Side-chain replacements in a nanobody against a bacterial nuclear transport factor 2 family protein

A glutamate set among aromatic side chains distinguishes the binding site on the target, a bacterial protein of the nuclear transport factor 2 family. All structures and binding outcomes described here are computed, and none has been measured.

Target sequence: MIDQRRAEDYAREWVEAWNAHDLDRIMAHYDDDVVFTSPFVAEVTGGADGTIEGAASLRPYFTAALARSPDLHFADVSVLVGASSVCLLYRTVRGLRAAEVMVVDEGRVRRVYAHYAPAAGS

Starting nanobody sequence: EVQLVESGGGLVQPGGSLRLSCTTSTSLFLFSDKGWYRQAPGKQRELVASITNGGRTDYADSMKGRFTISRDNARNTVFLEMNNLTTEDTAVYYCNADLMAEKGMVLDYWGQGTQVTVSS

A model of the two together, with the target as the first chain:
Amino acid sequence: MIDQRRAEDYAREWVEAWNAHDLDRIMAHYDDDVVFTSPFVAEVTGGADGTIEGAASLRPYFTAALARSPDLHFADVSVLVGASSVCLLYRTVRGLRAAEVMVVDEGRVRRVYAHYAPAAGS
Amino acid sequence: EVQLVESGGGLVQPGGSLRLSCTTSTSLFLFSDKGWYRQAPGKQRELVASITNGGRTDYADSMKGRFTISRDNARNTVFLEMNNLTTEDTAVYYCNADLMAEKGMVLDYWGQGTQVTVSS
Repeated sequence: MIDQRRAEDYAREWVEAWNAHDLDRIMAHYDDDVVFTSPFVAEVTGGADGTIEGAASLRPYFTAALARSPDLHFADVSVLVGASSVCLLYRTVRGLRAAEVMVVDEGRVRRVYAHYAPAAGS
Repeated sequence: EVQLVESGGGLVQPGGSLRLSCTTSTSLFLFSDKGWYRQAPGKQRELVASITNGGRTDYADSMKGRFTISRDNARNTVFLEMNNLTTEDTAVYYCNADLMAEKGMVLDYWGQGTQVTVSS
């Protein structure tokens, strides 16, 4: 069961870690066995199903994201609470709208489904 | 690997028209900003036209009214329609894509270029 206040505190720390470009703080949110799925993974890594398995593989993927986008910044953050998951909603570079559904187990993210849409008004 | 493939260049007489195409293999085309640049011998590469992922266009002053940039998201293609060409338009034309990636990361890709020659 996920409490709304705890979910909001989690989202704040997650966003602050990303906005500080602090990879160690970012990775502290993820379980060692995390499974990360995103439309960009397939296009960037050549993987067929858009999935990265394990924190050891996810870390260099996020390293590349921070390295190539020194102006990376998340704004307009909100959170939706599920039974065993949270959905983080935010805006990022050039107004790209993002949603990440995160399955949480014992305070750590075990599974992520990342979603994106172009900026509103496109 | 993501590749940009230009086509449609060639030899044309002054006053003529050409349509350049740039196609990419990635379904992430929708999230990208695109541009056409050109480089004449001995000159620096210059912007010709750009179009954002939202469809907003911009043109270099000397191209306004003669050139039109557009995109076909279903076919992962960006176009440059060039009208009323003059010998001063002779150059290699390059497609550039500024693809969005994870968390808004930007990946900068260039095509190999297509030659446009305006000559009588």

Numbering is sequential along each chain and follows no antibody scheme. In the starting model, binder K103 in CDR3 forms a salt bridge with that glutamate, target E100, and lies against target W14, W18, F62 and F74. Binder E102 sits beside it in an aromatic pocket, binder D33 and D98 pair with target R94, and CDR1 covers target F40 and E43. Each mutant is built on and compared with the current lead, initially this starting design.

The first mutant, G104->Y, replaces a CDR3 glycine that grazes target S69, T92, V93 and L96. Its predicted affinity comes out far behind that of the current lead. The mutant cannot be placed reliably on the target, so its contacts are unknown. A large ring next to binder K103 probably lacks room.

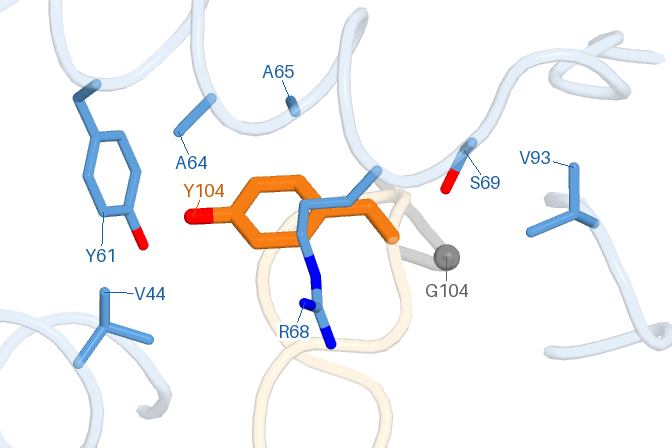
G104->Y, with the old residue in gray, the new side chain in orange and target residues, including Y61, R68, S69 and V93, in blue. In every panel, a dashed line is a polar contact in that particular model; the discussion ignores those that don't recur across predictions.

G54->K changes a CDR2 glycine in light contact with target S122. The sequence containing it is predicted to bind more loosely, with no well-defined bound structure. So faint an original contact does not explain the loss.

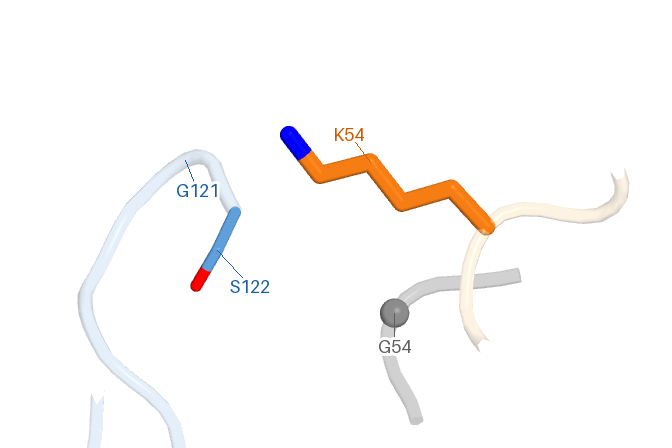
G54->K with target G121 and S122.

L107->I alters a CDR3 leucine that rests against target R68. With this replacement, the binder is expected to grip the target less well, and its placement is uncertain. The two side chains are isomers, which suggests that branching close to the backbone suits this position poorly.

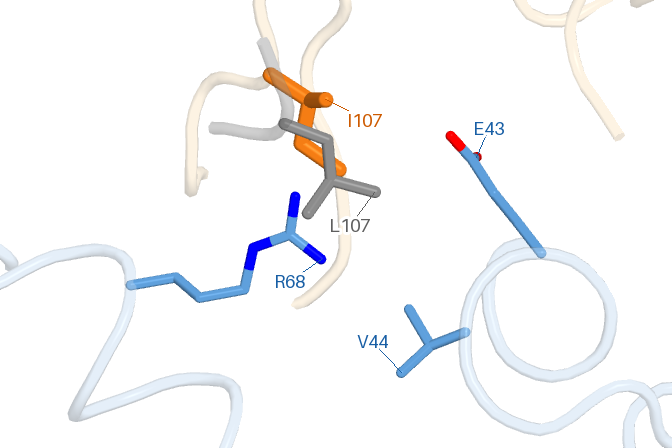
L107->I with target E43, V44 and R68.

E102->Y + G104->A + L107->R changes the same CDR3 glycine and leucine together with binder E102, which lies against target F36, F40, Y61 and Y116 and hydrogen-bonds to S38, Y61 and Y116. Predicted recognition of the target is much poorer, and no dependable complex emerges. A tyrosine may be too large for the glutamate's pocket, but any of the three replacements could contribute.

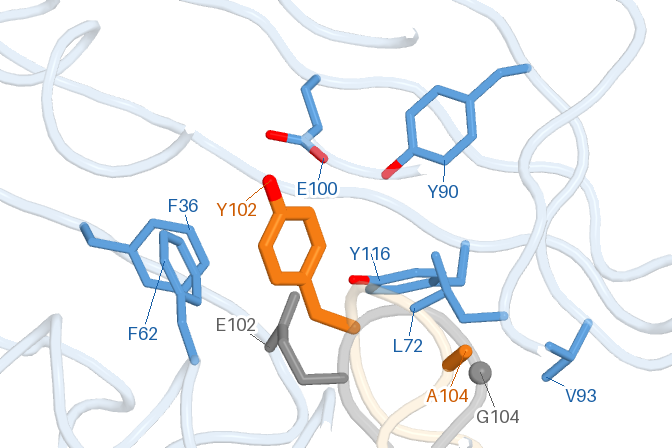
E102->Y and G104->A with target residues including F36, F62, V93 and Y116.

T26->K + D98->E + E102->Q replaces a CDR1 threonine hydrogen-bonded to target E43, an aspartate paired with target R94, and the binder's pocket glutamate. With these in place, the target is predicted to be engaged far worse than by the current lead. The new contacts are unresolved. One plausible cause is that a neutral amide accepts hydrogen bonds from the pocket's hydroxyl groups less effectively than a carboxylate.

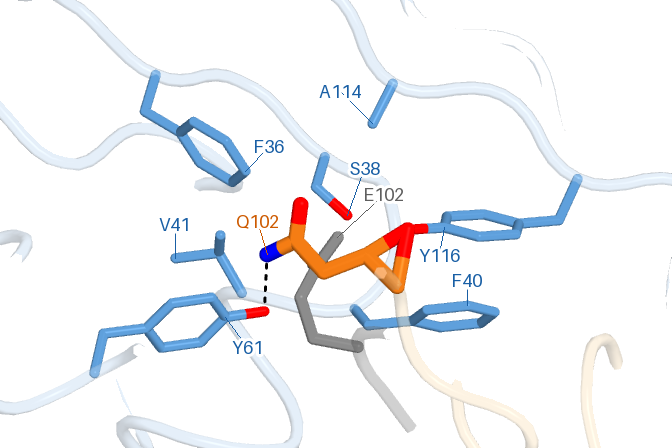
E102->Q with target residues including S38, Y61 and Y116.

A101->D adds a charge where the binder's alanine only brushes target F40. This mutant is predicted to bind worse and has no settled position on the target. The likely cost is stripping water from a carboxylate beside a phenyl ring, which offers no compensating charge.

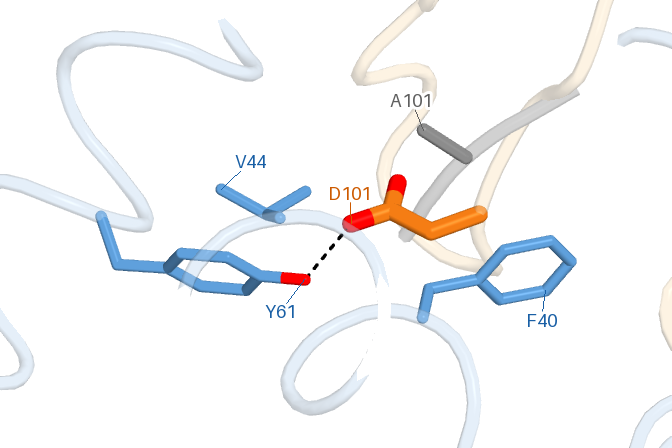
A101->D with target F40, V44 and Y61.

A101->G + E102->Q removes the methyl group near target F40 and neutralizes the glutamate bonded to target S38, Y61 and Y116. Computed affinity falls far behind that of the current lead, and the bound geometry is unclear. A second large loss involving glutamine points to the missing charge, although glycine may also loosen the loop.

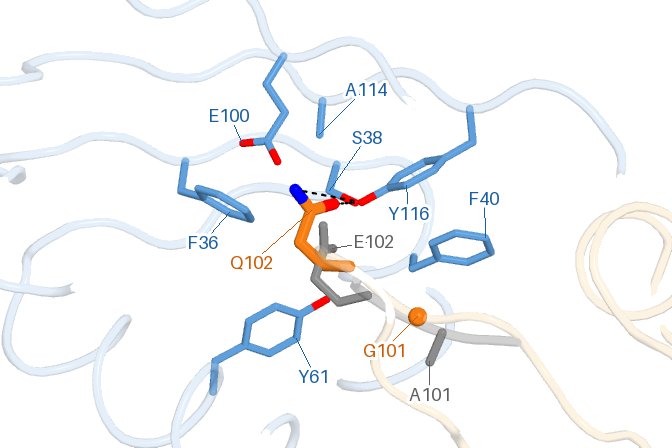
A101->G and E102->Q with target residues including S38, F40, Y61 and Y116.

S27->G + F31->I + G104->E changes a serine hydrogen-bonded to target E43, a phenylalanine lying against target F40, L96, Y116, A117 and P118, and the glycine near target V93. This sequence is predicted to bind far more loosely, and its contacts cannot be assigned. Every side chain tried at binder position 104 accompanies a large loss, consistent with a need for glycine, though only tyrosine is tested alone.

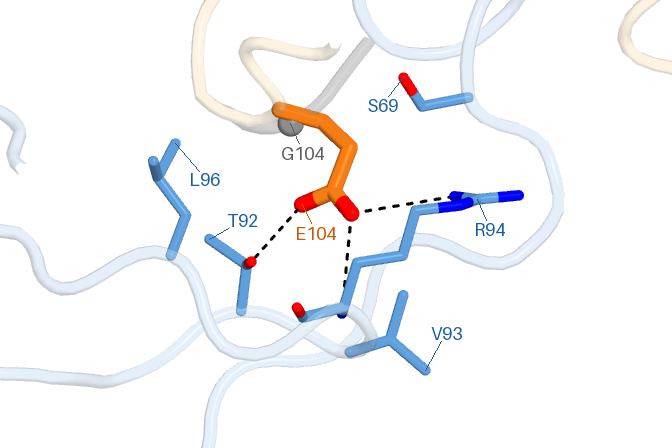
G104->E with target S69, T92, V93, R94 and L96.

F31->Y adds a hydroxyl to the CDR1 ring that meets the target patch around F40 and P118. The binder's modelled grip is weaker, and no trustworthy arrangement of the complex results. This largely nonpolar patch may lack space or a hydrogen-bond partner for the hydroxyl.

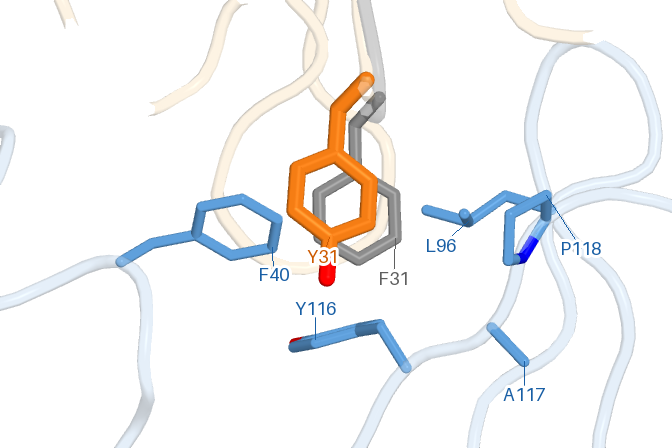
F31->Y with target F40, L96, Y116, A117 and P118.

F31->I, now alone, exchanges the ring on that patch for a branched aliphatic side chain. Predicted recognition is about the same, and the current lead is kept. Binder I31 makes no persistent target contact, and the salt bridge from binder D98 to target R94 also disappears. The ring therefore seems dispensable, and the earlier triple mutant's loss probably involves S27->G or G104->E.

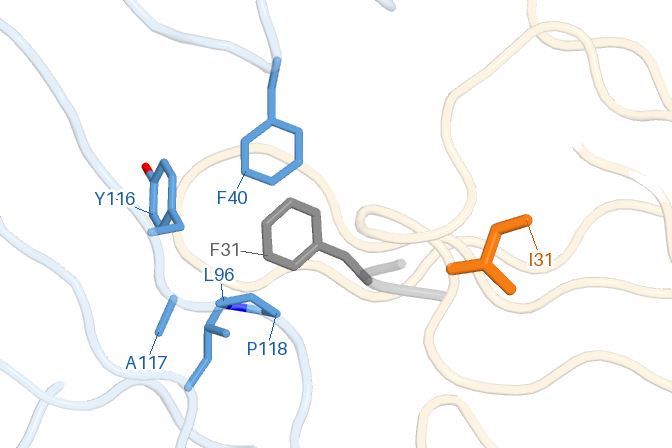
F31->I with target F40, L96, Y116, A117 and P118.

S27->F + D98->F puts aromatic rings in place of polar partners of target E43 and R94. The target is predicted to be engaged less well than by the current lead, with no clear binding mode. Phenylalanine can supply neither the hydrogen bond nor the salt bridge, and either omission may matter.

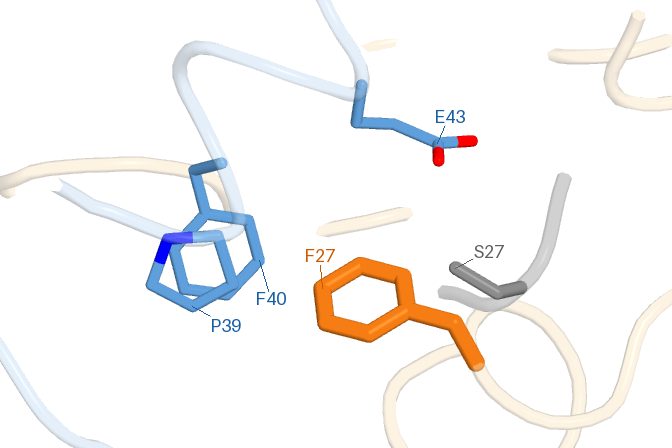
S27->F with target P39, F40 and E43.

N53->D + D98->E + M100->V changes a CDR2 asparagine that skims target P118 and S122, the aspartate paired with target R94, and a methionine resting on that arginine. This mutant is predicted to bind better and becomes the current lead. Binder D53 hydrogen-bonds to target S122, binder E98 keeps the salt bridge, and binder V100 contacts target V93 and L96 as well as R94. Broader nonpolar packing and the new hydrogen bond may both help, but their effects are not separated. D98->E now seems an unlikely sole cause of the earlier loss with T26->K and E102->Q.

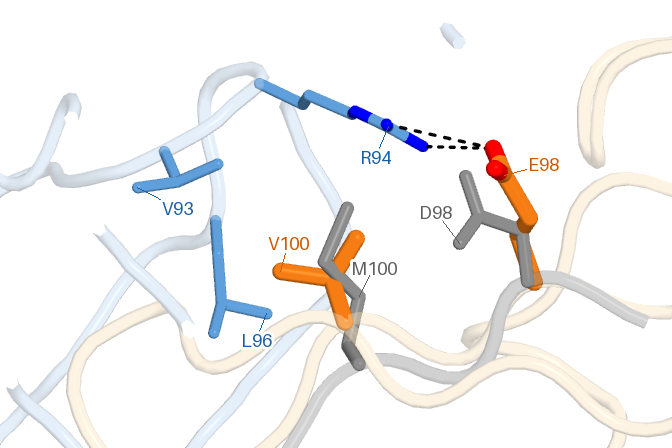
M100->V and D98->E with target V93, R94 and L96.

E98->I + Y109->H replaces the glutamate paired with target R94 and a CDR3 tyrosine that, in the current lead, hydrogen-bonds to target E43. Predicted affinity comes out far behind. Neither new residue holds a stable target contact, binder V100 loses target V93 and L96, and binder K103 loses its backbone hydrogen bond to target T92. Removing polar anchors from both ends of CDR3 may shift the loop between them.

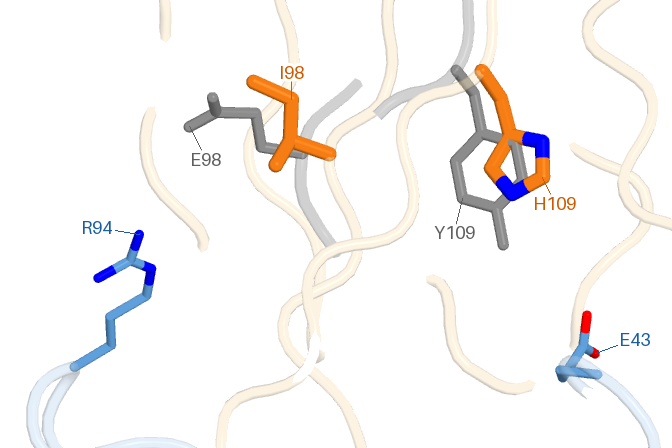
E98->I and Y109->H with target E43 and R94.

V106->I enlarges a CDR3 residue whose backbone hydrogen-bonds to the backbone of target R68. The sequence containing it is predicted to bind more tightly and becomes the current lead. The backbone bond persists, and binder K103 regains the contact with target W14 seen in the starting design. The extra carbon may help seat the loop, although the contacts at position 106 do not themselves explain the gain.

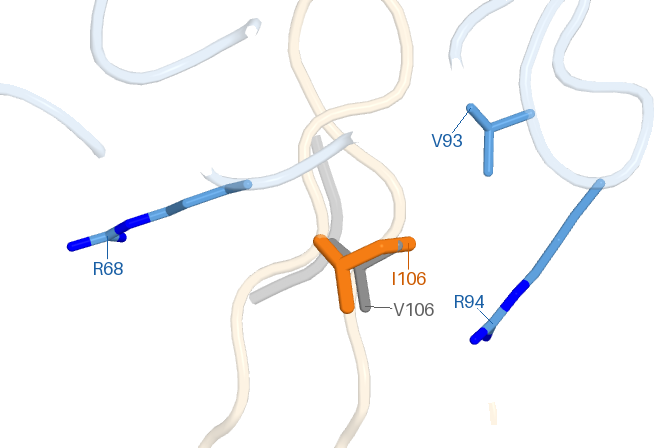
V106->I with target R68, V93 and R94.

S32->Y + E102->D replaces a CDR1 serine with no lasting target contact and shortens the acid bonded to target S38, Y61 and Y116. With this pair, the binder is predicted to grip the target better, and both replacements are carried forward. Binder Y32 lies against target E43 and hydrogen-bonds to it, while binder D102 retains the pocket's hydrogen bonds but no longer packs against target Y116. Binder T26 recovers its bond to target E43, binder L30 meets target P118, and binder D53 bonds to the backbone of target A119. In exchange, binder F31 loses target L96, and binder K103 loses target W14 and its backbone bond to target Y116. The gain may reflect fuller CDR1 contact with the pocket carboxylate preserved, but neither replacement is tested alone.

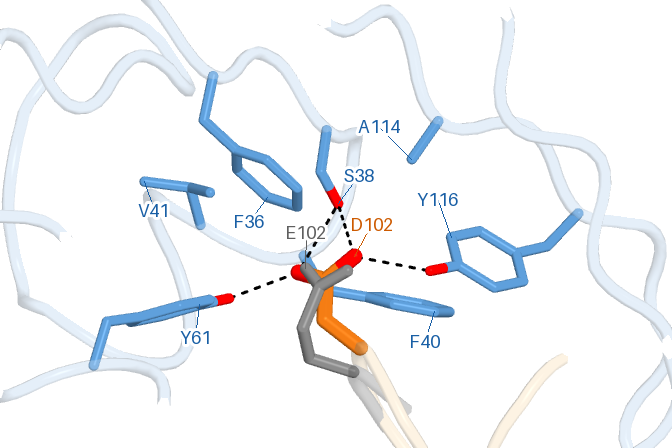
E102->D with target residues including F36, S38, F40, Y61 and Y116.

The best design overall carries S32->Y + N53->D + D98->E + M100->V + E102->D + V106->I. It is predicted to bind far better than the starting nanobody, and its interface is modelled with moderate confidence.

Final sequence: EVQLVESGGGLVQPGGSLRLSCTTSTSLFLFYDKGWYRQAPGKQRELVASITDGGRTDYADSMKGRFTISRDNARNTVFLEMNNLTTEDTAVYYCNAELVADKGMILDYWGQGTQVTVSS

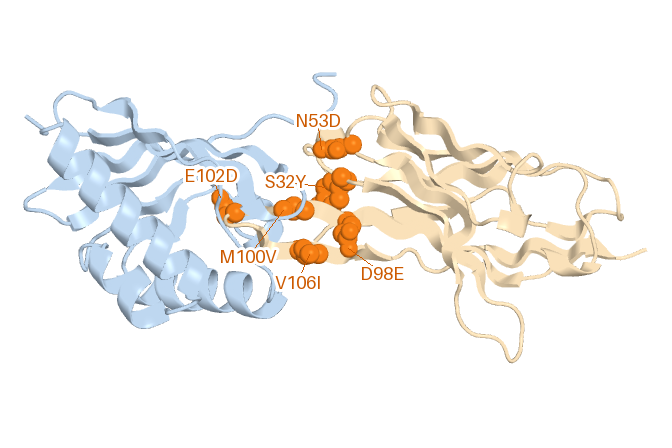
The final complex, with the target in pale blue, the binder in pale orange and side chains that differ from the start as orange spheres.

The predictions favor a binder whose CDR3 carries the core of the interface. They favor a carboxylate at position 102, either aspartate or glutamate, facing the hydroxyls of target S38, Y61 and Y116, and glycine at 104. Between these, binder K103 pairs with target E100, although it is never varied. The preferred flanking residues are nonpolar: valine at 100, alanine at 101, isoleucine at 106 and leucine at 107. Around this core, the best design places an acid at 98 against target R94, tyrosine at 32 against target E43 and aspartate at 53 by the target's C-terminal tail. These three are tested only in combinations, and one mutant loses the salt bridge at 98 without a predicted penalty.

The predictions disfavor tyrosine at binder position 31, where isoleucine is tolerated, as well as lysine at 54, aspartate at 101, tyrosine at 104 and isoleucine at 107. On the weaker evidence of combined replacements, they also disfavor neutral residues at 102, hydrophobic residues at 98 and even a small side chain at 104.